Engineer: The target is the endoribonuclease VapD homolog from Helicobacter pylori, and the binder is a 90-residue minibinder.

Target sequence: MYAVTFDLDTNCLNENAVNLSKVYSDIRKFMEQHGFKWQQGSVYFGDETINAVTCVATVQILAKQIPSFAVCVKDVRMLKIEENNDLMPAIKIVL

Starting design: SKRARKRRLVRDAKIEFIDVIANITMDDAEAFYKRAAYVFRDPEPLRKSAKRGYNLVKQIKKEYTDEEKEVFKKTAKKFVKQEKADLLAQ

Here is the predicted structure of the unmutated complex.
């Protein structure tokens, strides 16, 4: 499975008069239309249609269609995930 | 067995899907994915993947400059090699 993570510079967004909630909403709509599902923050998981090549193309088209993402993003990563394990049970034992 | 043959067909189709974008023109890639989406009605995951490729190639043709297409192809070739190795190791 492939995932995309990114880090937006909030100072850059403010300097460009971009609403933070709006840009995250716009990115989420775009990513969900392109075979990704929002997980948390700026983390998106690709479905079974996503390979490395389609992931690269999706990020490039995102940057072209949402210029504030392109201007203000500090970091963007494509991650190949072998396992996704839920650790909430491990935390509950220490509460 | 039928299951083993189907798994090899799916693997080989996935390899071809990732090769096409990196190695041929955007016009030929569009035609390929359009045909593949029609041919691979079963299994449904291959049909969905072909449709994804078709729609992305259409967007690339519409929105990318020639220079941006070349940068995309160079980047894609790097990741195609890694993904093919993973698929063949299965």
């Amino acid at each position: 499975m492939y995932a995309v993570t990114f880090d937006l510079d909030t100072n850059c967004l403010n300097e460009n008069a971009v609403n933070l909630s709006k840009v995250y909403s716009d990115i989420r709509k775009f990513m969900e239309q392109h075979g990704f599902k929002w997980q948390q923050g700026s983390v998106y998981f690709g479905d079974e249609t996503i390979n490395a090549v389609t992931c690269v193309a999706t990020v490039q088209i995102l940057a072209k269609q949402i210029p504030s993402f392109a201007v203000c993003v500090k970091d963007v990563r494509m991650l190949k995930i072998e396992e996704n394990n839920d650790l909430m049970p491990a935390i509950k034992i220490v509460l | 067995s039928k299951r083993a043959r189907k798994r090899r067909l799916v693997r080989d189709a996935k390899i071809e899907f990732i090769d096409v974008i990196a190695n041929i023109t955007m016009d030929d890639a569009e035609a390929f994915y359009k045909r593949a989406a029609y041919v691979f009605r079963d299994p449904e995951p291959l049909r969905k993947s072909a449709k994804r490729g078709y729609n992305l190639v259409k967007q690339i043709k519409k929105e990318y400059t020639d220079e941006e297409k070349e940068v995309f192809k160079k980047t894609a070739k790097k990741f195609v090699k890694q993904e093919k190795a993973d698929l063949l190791a299965q």

How does the design sit on the target?

Analyst: Mainly through its third and fourth helices. On helix 4, Phe72, Thr75, Ala76 and Phe79 cover a largely nonpolar target patch that includes Ala52, Val53, Val56, Ala57 and Met78. Further along, binder Glu83 hydrogen-bonds to the backbone of target Ala52, and binder Asp86 pairs with target Lys80. On helix 3, Arg52 reaches target Gln33, His34 and Thr49, while Tyr64 in the following loop lies against target Gln60, Ile61 and Lys64.

All structures and binding changes here are computed predictions, not measurements. Each mutant is compared with its parent, the best design so far.

Engineer: What happens with Arg52His, Glu68Trp and Asp86Glu in the binder?

Analyst: Predicted binding is about the same, so the parent stays. Histidine keeps a hydrogen bond to target Thr49 but loses the longer arginine's contacts with target Gln33 and His34. On helix 4, tryptophan trades a salt bridge with target Lys64 for packing against that residue, Gln60 and Ile61, plus hydrogen bonding to Gln60. Binder Glu86 preserves the salt bridge to target Lys80. These gains and losses may offset one another.

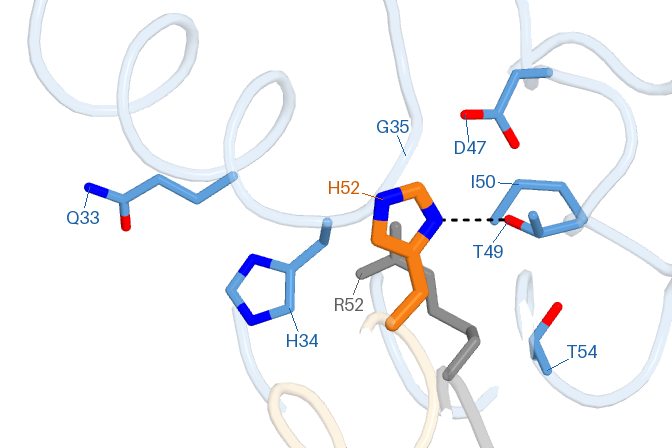
Arg52His near target Gln33, His34 and Thr49, with the old side chain gray, the new one orange and target residues blue. These views use one predicted model apiece and draw its polar contacts as dashes; the text follows the consensus of the predictions, so the two can differ.

Engineer: How about Arg41Lys, Ser49Gly and Leu87Phe?

Analyst: That is a large predicted loss, and the mutant cannot be placed reliably on the target. In the parent, loop residue Arg41 and helix 4 residue Leu87 make no steady contact, and Ser49 only grazes target Glu48 and Thr49. Flexible glycine might destabilize helix 3, but the contacts do not explain the result.

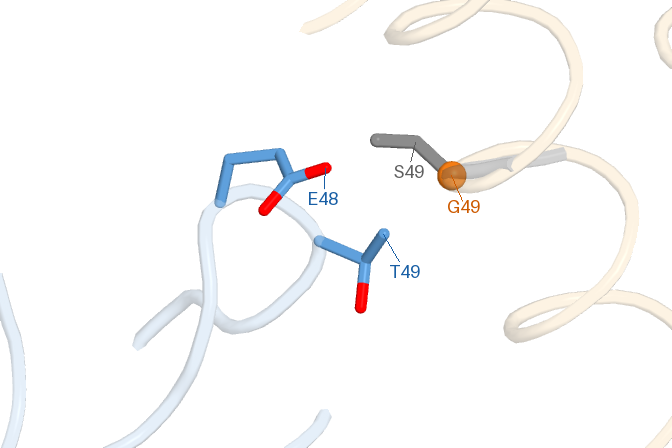
Ser49Gly beside target Glu48 and Thr49.

Engineer: And Tyr64Gln with Ala76Phe?

Analyst: This mutant is predicted to bind much more weakly, again without a trustworthy binding position. Glutamine removes the ring lying against target Gln60, Ile61 and Lys64, while phenylalanine adds bulk where a small alanine meets target Val53. Crowding there is plausible, though the effects cannot be separated.

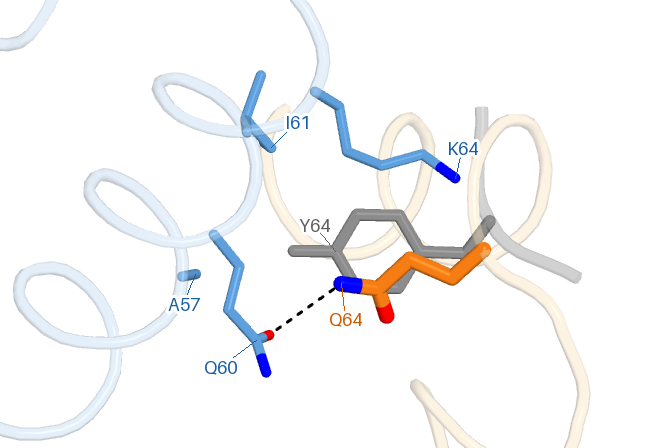
Tyr64Gln with target Ala57, Gln60, Ile61 and Lys64.

Engineer: What do Ile21Lys, Gln59Thr and Glu68Tyr do?

Analyst: They are computed to be strongly unfavorable, leaving the arrangement of the complex uncertain. In the parent, Ile21 on helix 1 touches target Val53, Gln59 on helix 3 hydrogen-bonds to target His34, and Glu68 pairs with target Lys64. A charge beside valine, a shorter hydrogen-bonding side chain or the missing salt bridge could each contribute.

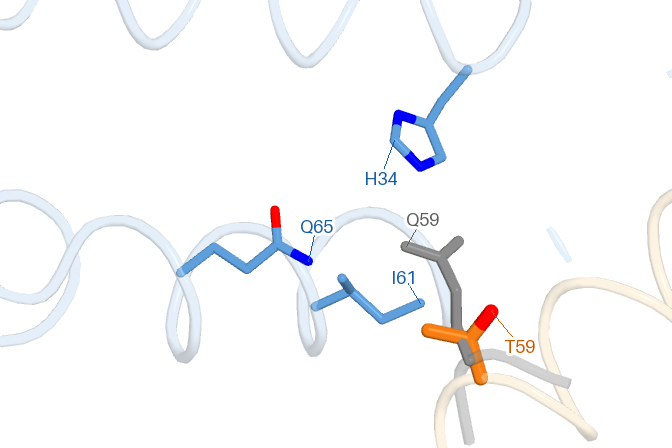
Gln59Thr among target His34, Ile61 and Gln65.

Engineer: What about Pro45Val, Tyr64Phe and Val71Thr?

Analyst: They give a predicted gain, and this mutant becomes the parent. Valine on helix 3 rests against target Glu48, which proline only brushed. Phenylalanine gives up tyrosine's hydrogen bond to target Gln60 but keeps the ring's packing, and threonine on helix 4 skims Gln60 as valine did. Binder Ile60 also comes against target Ile61, although binder Phe72 and Ala76 lose touch with target Val53. Helix 3 may sit better, but no single substitution can take the credit.

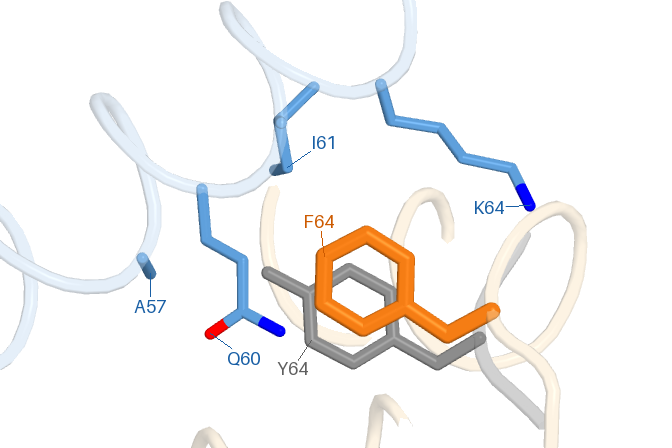
Tyr64Phe with target Ala57, Gln60, Ile61 and Lys64.

Engineer: How does Gly53Asn fare on its own?

Analyst: It is predicted to improve binding slightly and is carried forward. Glycine on helix 3 has no steady contact, whereas asparagine just reaches target Thr54. Binder Arg52 gains packing against target Thr49, while binder Phe64 loses it against target Lys64. Replacing glycine may steady the helix a little.

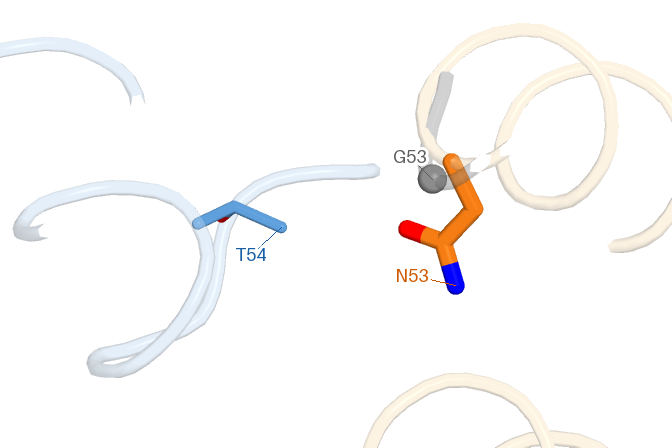
Gly53Asn next to target Thr54.

Engineer: And Tyr33Phe with Ala37Gln?

Analyst: The mutant is predicted to bind more tightly and becomes the parent. Both positions lie on helix 2, with no steady target contact before or after. Elsewhere, binder Ile18, Leu56 and Phe64 pick up packing against target Asn51, Ala57 and Lys64, respectively. An indirect effect on how the helices settle is possible, but direct contacts offer no explanation.

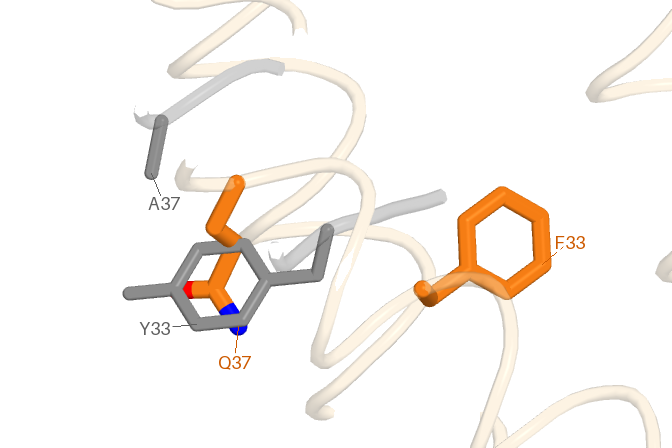
Tyr33Phe and Ala37Gln, with the old binder laid onto the new pose and no target residue close enough to draw.

Engineer: What comes of Val45Lys and Glu63Gly?

Analyst: The pair is computed to be roughly neutral and is not kept. Lysine lies against target Glu48 much as valine does. Late in helix 3, glycine loses glutamate's contacts with target Gln65 but retains the backbone hydrogen bond to target Lys64, which needs no side chain. A new hydrogen bond from binder Gln59 to target Gln65 may compensate.

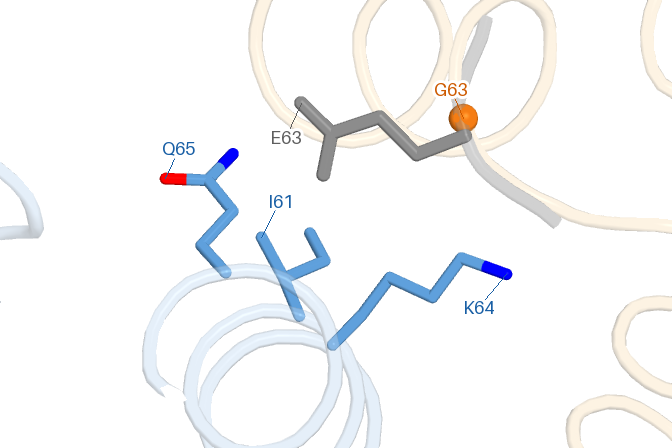
Glu63Gly near target Ile61, Lys64 and Gln65.

Engineer: How about Ile60Leu and Phe64Met?

Analyst: Predicted binding hardly moves, so the parent stays. Leucine on helix 3 still meets target Ile61, and methionine covers target Gln60, Ile61 and Lys64 as the ring does. Both substitutions preserve nonpolar character, which probably lets them fill the same roles.

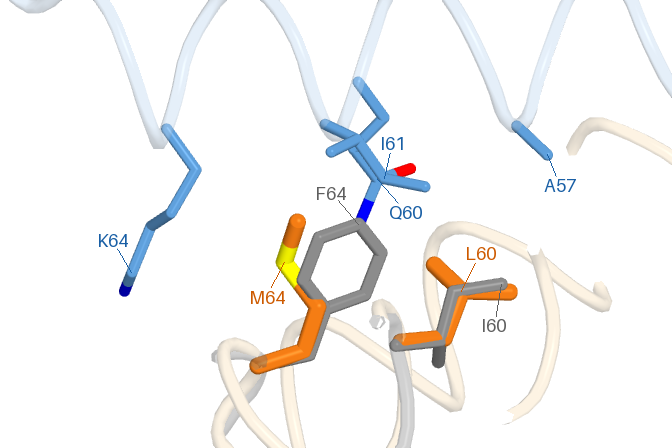
Phe64Met and Ile60Leu with target Ala57, Gln60, Ile61 and Lys64.

Engineer: What does Phe79Ala do?

Analyst: It is predicted to impair binding severely. Phenylalanine extends from helix 4 across target Ala52, Val56 and Met78, while alanine reaches only Ala52. Binder Arg52 also loses contacts with target Gln33 and Thr49. Since this substitution stands alone, the loss belongs to it, most likely because a methyl group cannot bury the hydrophobic surface that the ring covers.

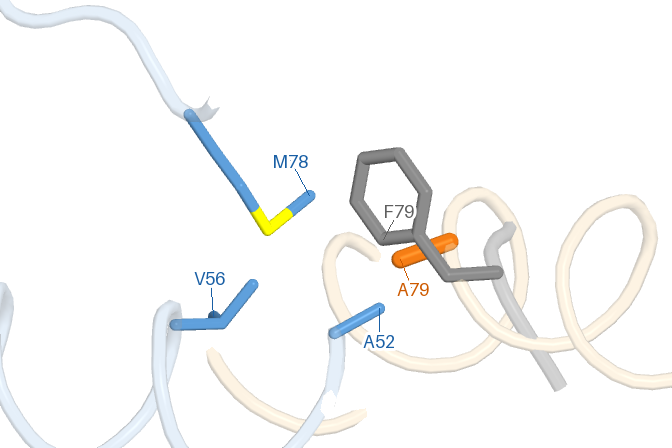
Phe79Ala facing target Ala52, Val56 and Met78.

Engineer: And Phe79Ala together with Val10Thr and Ala31Lys?

Analyst: Again there is a large predicted loss. Binder positions 10 and 31, on helices 1 and 2, make no steady target contact in either form, and Ala79 again misses target Val56 and Met78. The missing ring is probably enough to account for the result, and the added substitutions do not rescue it.

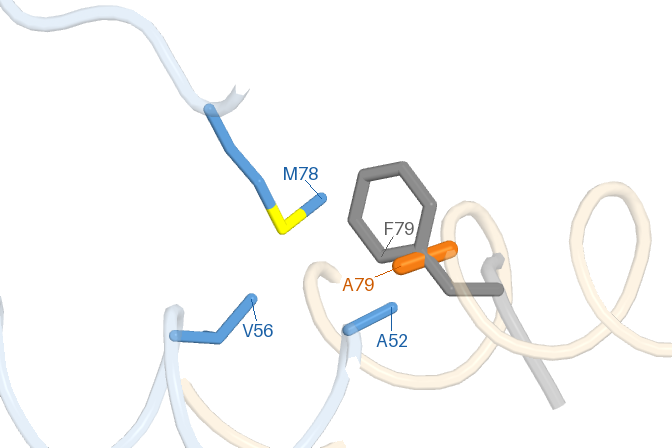
Phe79Ala beside target Ala52, Val56 and Met78.

Engineer: What happens with Phe64Thr?

Analyst: There is no clear predicted change, and the parent keeps phenylalanine. The smaller threonine only brushes target Gln60 and Lys64 and no longer reaches target Ile61. This loop position apparently does not need a ring, despite its packing. That also shifts suspicion toward Ala76Phe in the earlier pair with Tyr64Gln, without proving it responsible.

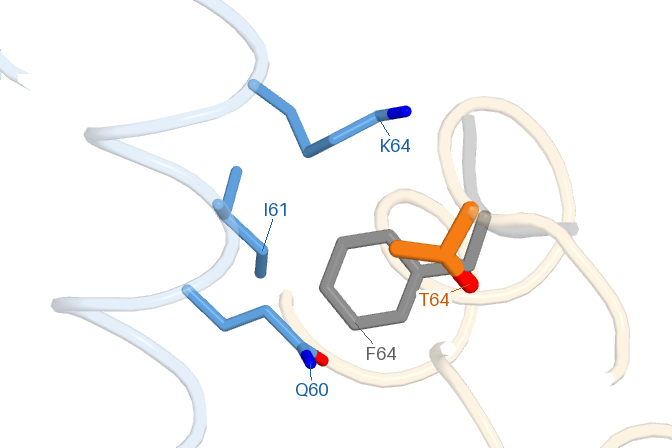
Phe64Thr near target Gln60, Ile61 and Lys64.

Engineer: How does Glu83Tyr fare?

Analyst: It is computed to be highly unfavorable. Glutamate on helix 4 hydrogen-bonds to target Tyr2 and the backbone of target Ala52, and packs against both. Tyrosine loses all of that and merely leans on target Asn51. Target Ala52 lies at the start of a helix, where exposed backbone amides generally suit a carboxylate, so a bulky neutral ring is probably a poor replacement.

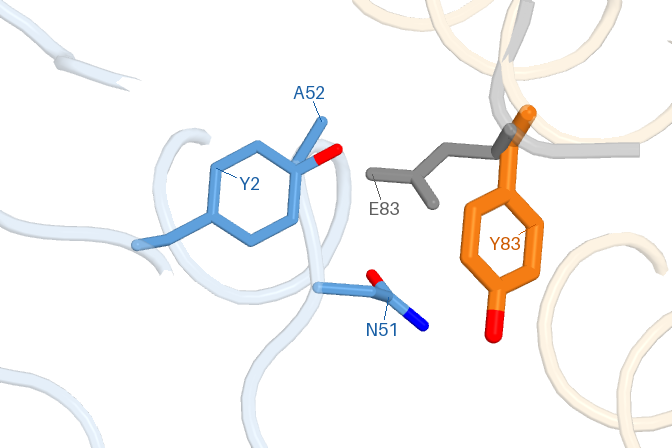
Glu83Tyr with target Tyr2, Asn51 and Ala52.

Engineer: And Asp86Trp?

Analyst: Binding is predicted to stay about level, so it is not adopted. Near the end of helix 4, the salt bridge to target Lys80 gives way to packing against the same residue. Lysine offers a hydrocarbon stretch as well as a charge, so one interaction may stand in for the other.

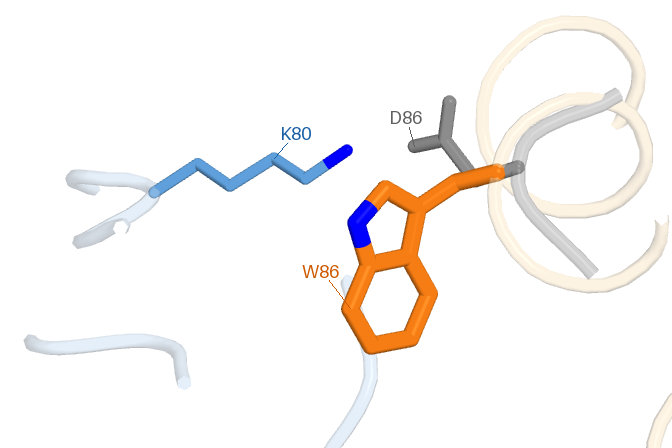
Asp86Trp beside target Lys80.

Engineer: What about Glu68Gln with Phe79Glu?

Analyst: That mutant is predicted to bind far more weakly. Glutamine replaces the salt bridge to target Lys64 with a hydrogen bond. Binder Glu79 keeps contact with target Ala52 but loses target Val56 and Met78, and brings a charge to a nonpolar patch. Given the alanine result, position 79 is the likelier cause, although this pair does not isolate it.

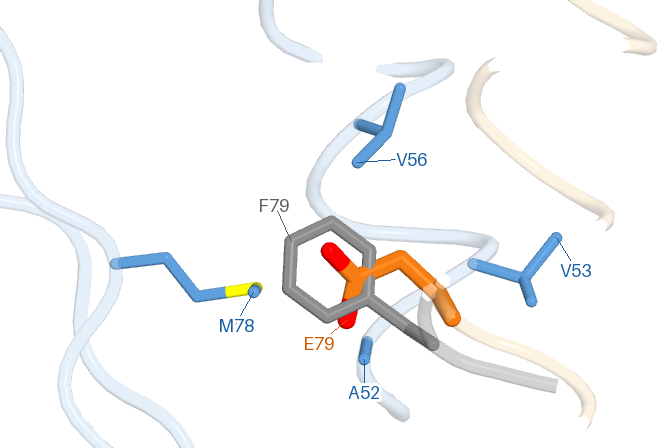
Phe79Glu facing target Ala52, Val53, Val56 and Met78.

Engineer: What do Val57Ile and Phe79Ala give?

Analyst: A large predicted loss. Binder position 57 on helix 3 has no steady target contact with either side chain, and Ala79 only grazes target Ala52, Val56 and Met78. Binder Val80 now touches target Ala52, but that does not appear to make up for the ring.

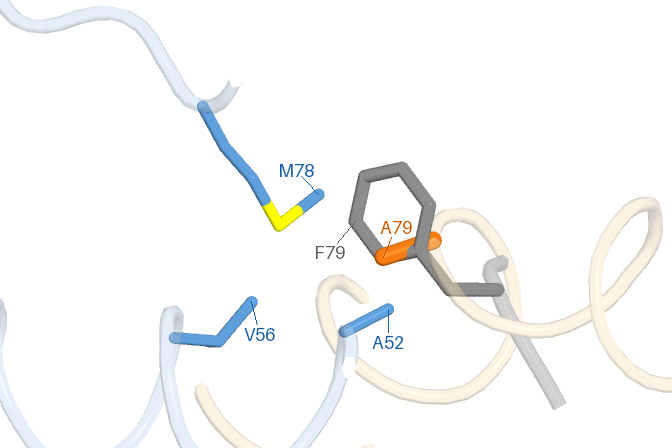
Phe79Ala with target Ala52, Val56 and Met78.

Engineer: And Asp86Tyr?

Analyst: It is computed to be about neutral, and the parent stays. Like tryptophan, tyrosine lies against target Lys80 in place of the salt bridge, suggesting that a negative charge is optional here.

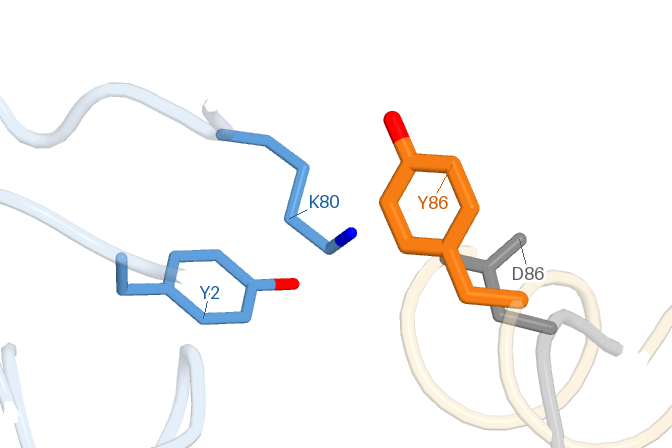
Asp86Tyr near target Tyr2 and Lys80.

Engineer: Which design comes out best overall?

Analyst: The one carrying Tyr33Phe, Ala37Gln, Pro45Val, Gly53Asn, Tyr64Phe and Val71Thr. It is predicted to bind far more tightly than the starting design, and its interface is modelled with confidence.

Final design: SKRARKRRLVRDAKIEFIDVIANITMDDAEAFFKRAQYVFRDPEVLRKSAKRNYNLVKQIKKEFTDEEKETFKKTAKKFVKQEKADLLAQ

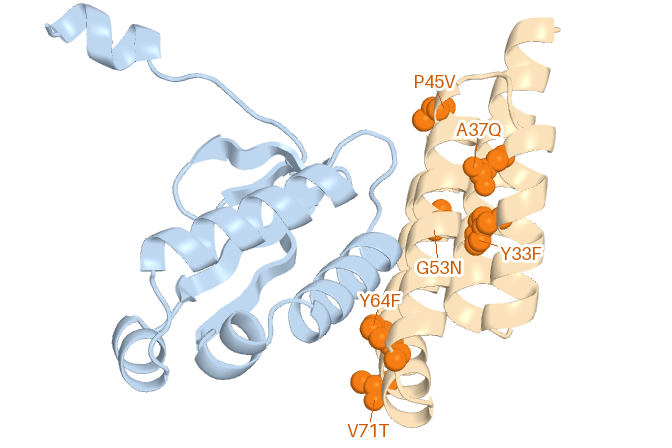
The whole final complex, with the target pale blue, the binder pale orange and side chains that differ from the start as orange spheres.

Engineer: So what does this target want from a binder?

Analyst: The predictions most clearly favor a large hydrophobic side chain at binder position 79, here phenylalanine, covering target Ala52, Val56 and Met78, and a hydrogen-bond acceptor at 83, here glutamate, meeting target Tyr2 and the Ala52 backbone. Around them, binder Leu56, Ile60 and Phe72 supply nonpolar packing, while binder Arg52 and Glu68 pair with target Asp47 and Lys64, though none of these is shown to be essential.

There is more freedom at binder position 64, where methionine or threonine is tolerated, and at 86, where acidic and aromatic side chains fare alike. The predicted gains come from substitutions at the edge of the interface or away from it, so those regions deserve attention too.

The predictions argue against shrinking binder Phe79 or replacing Glu83 with an aromatic ring. Less certainly, because the evidence comes from combined substitutions, they also disfavor a charge at binder position 21 or 79, bulk at 76 and glycine at 49.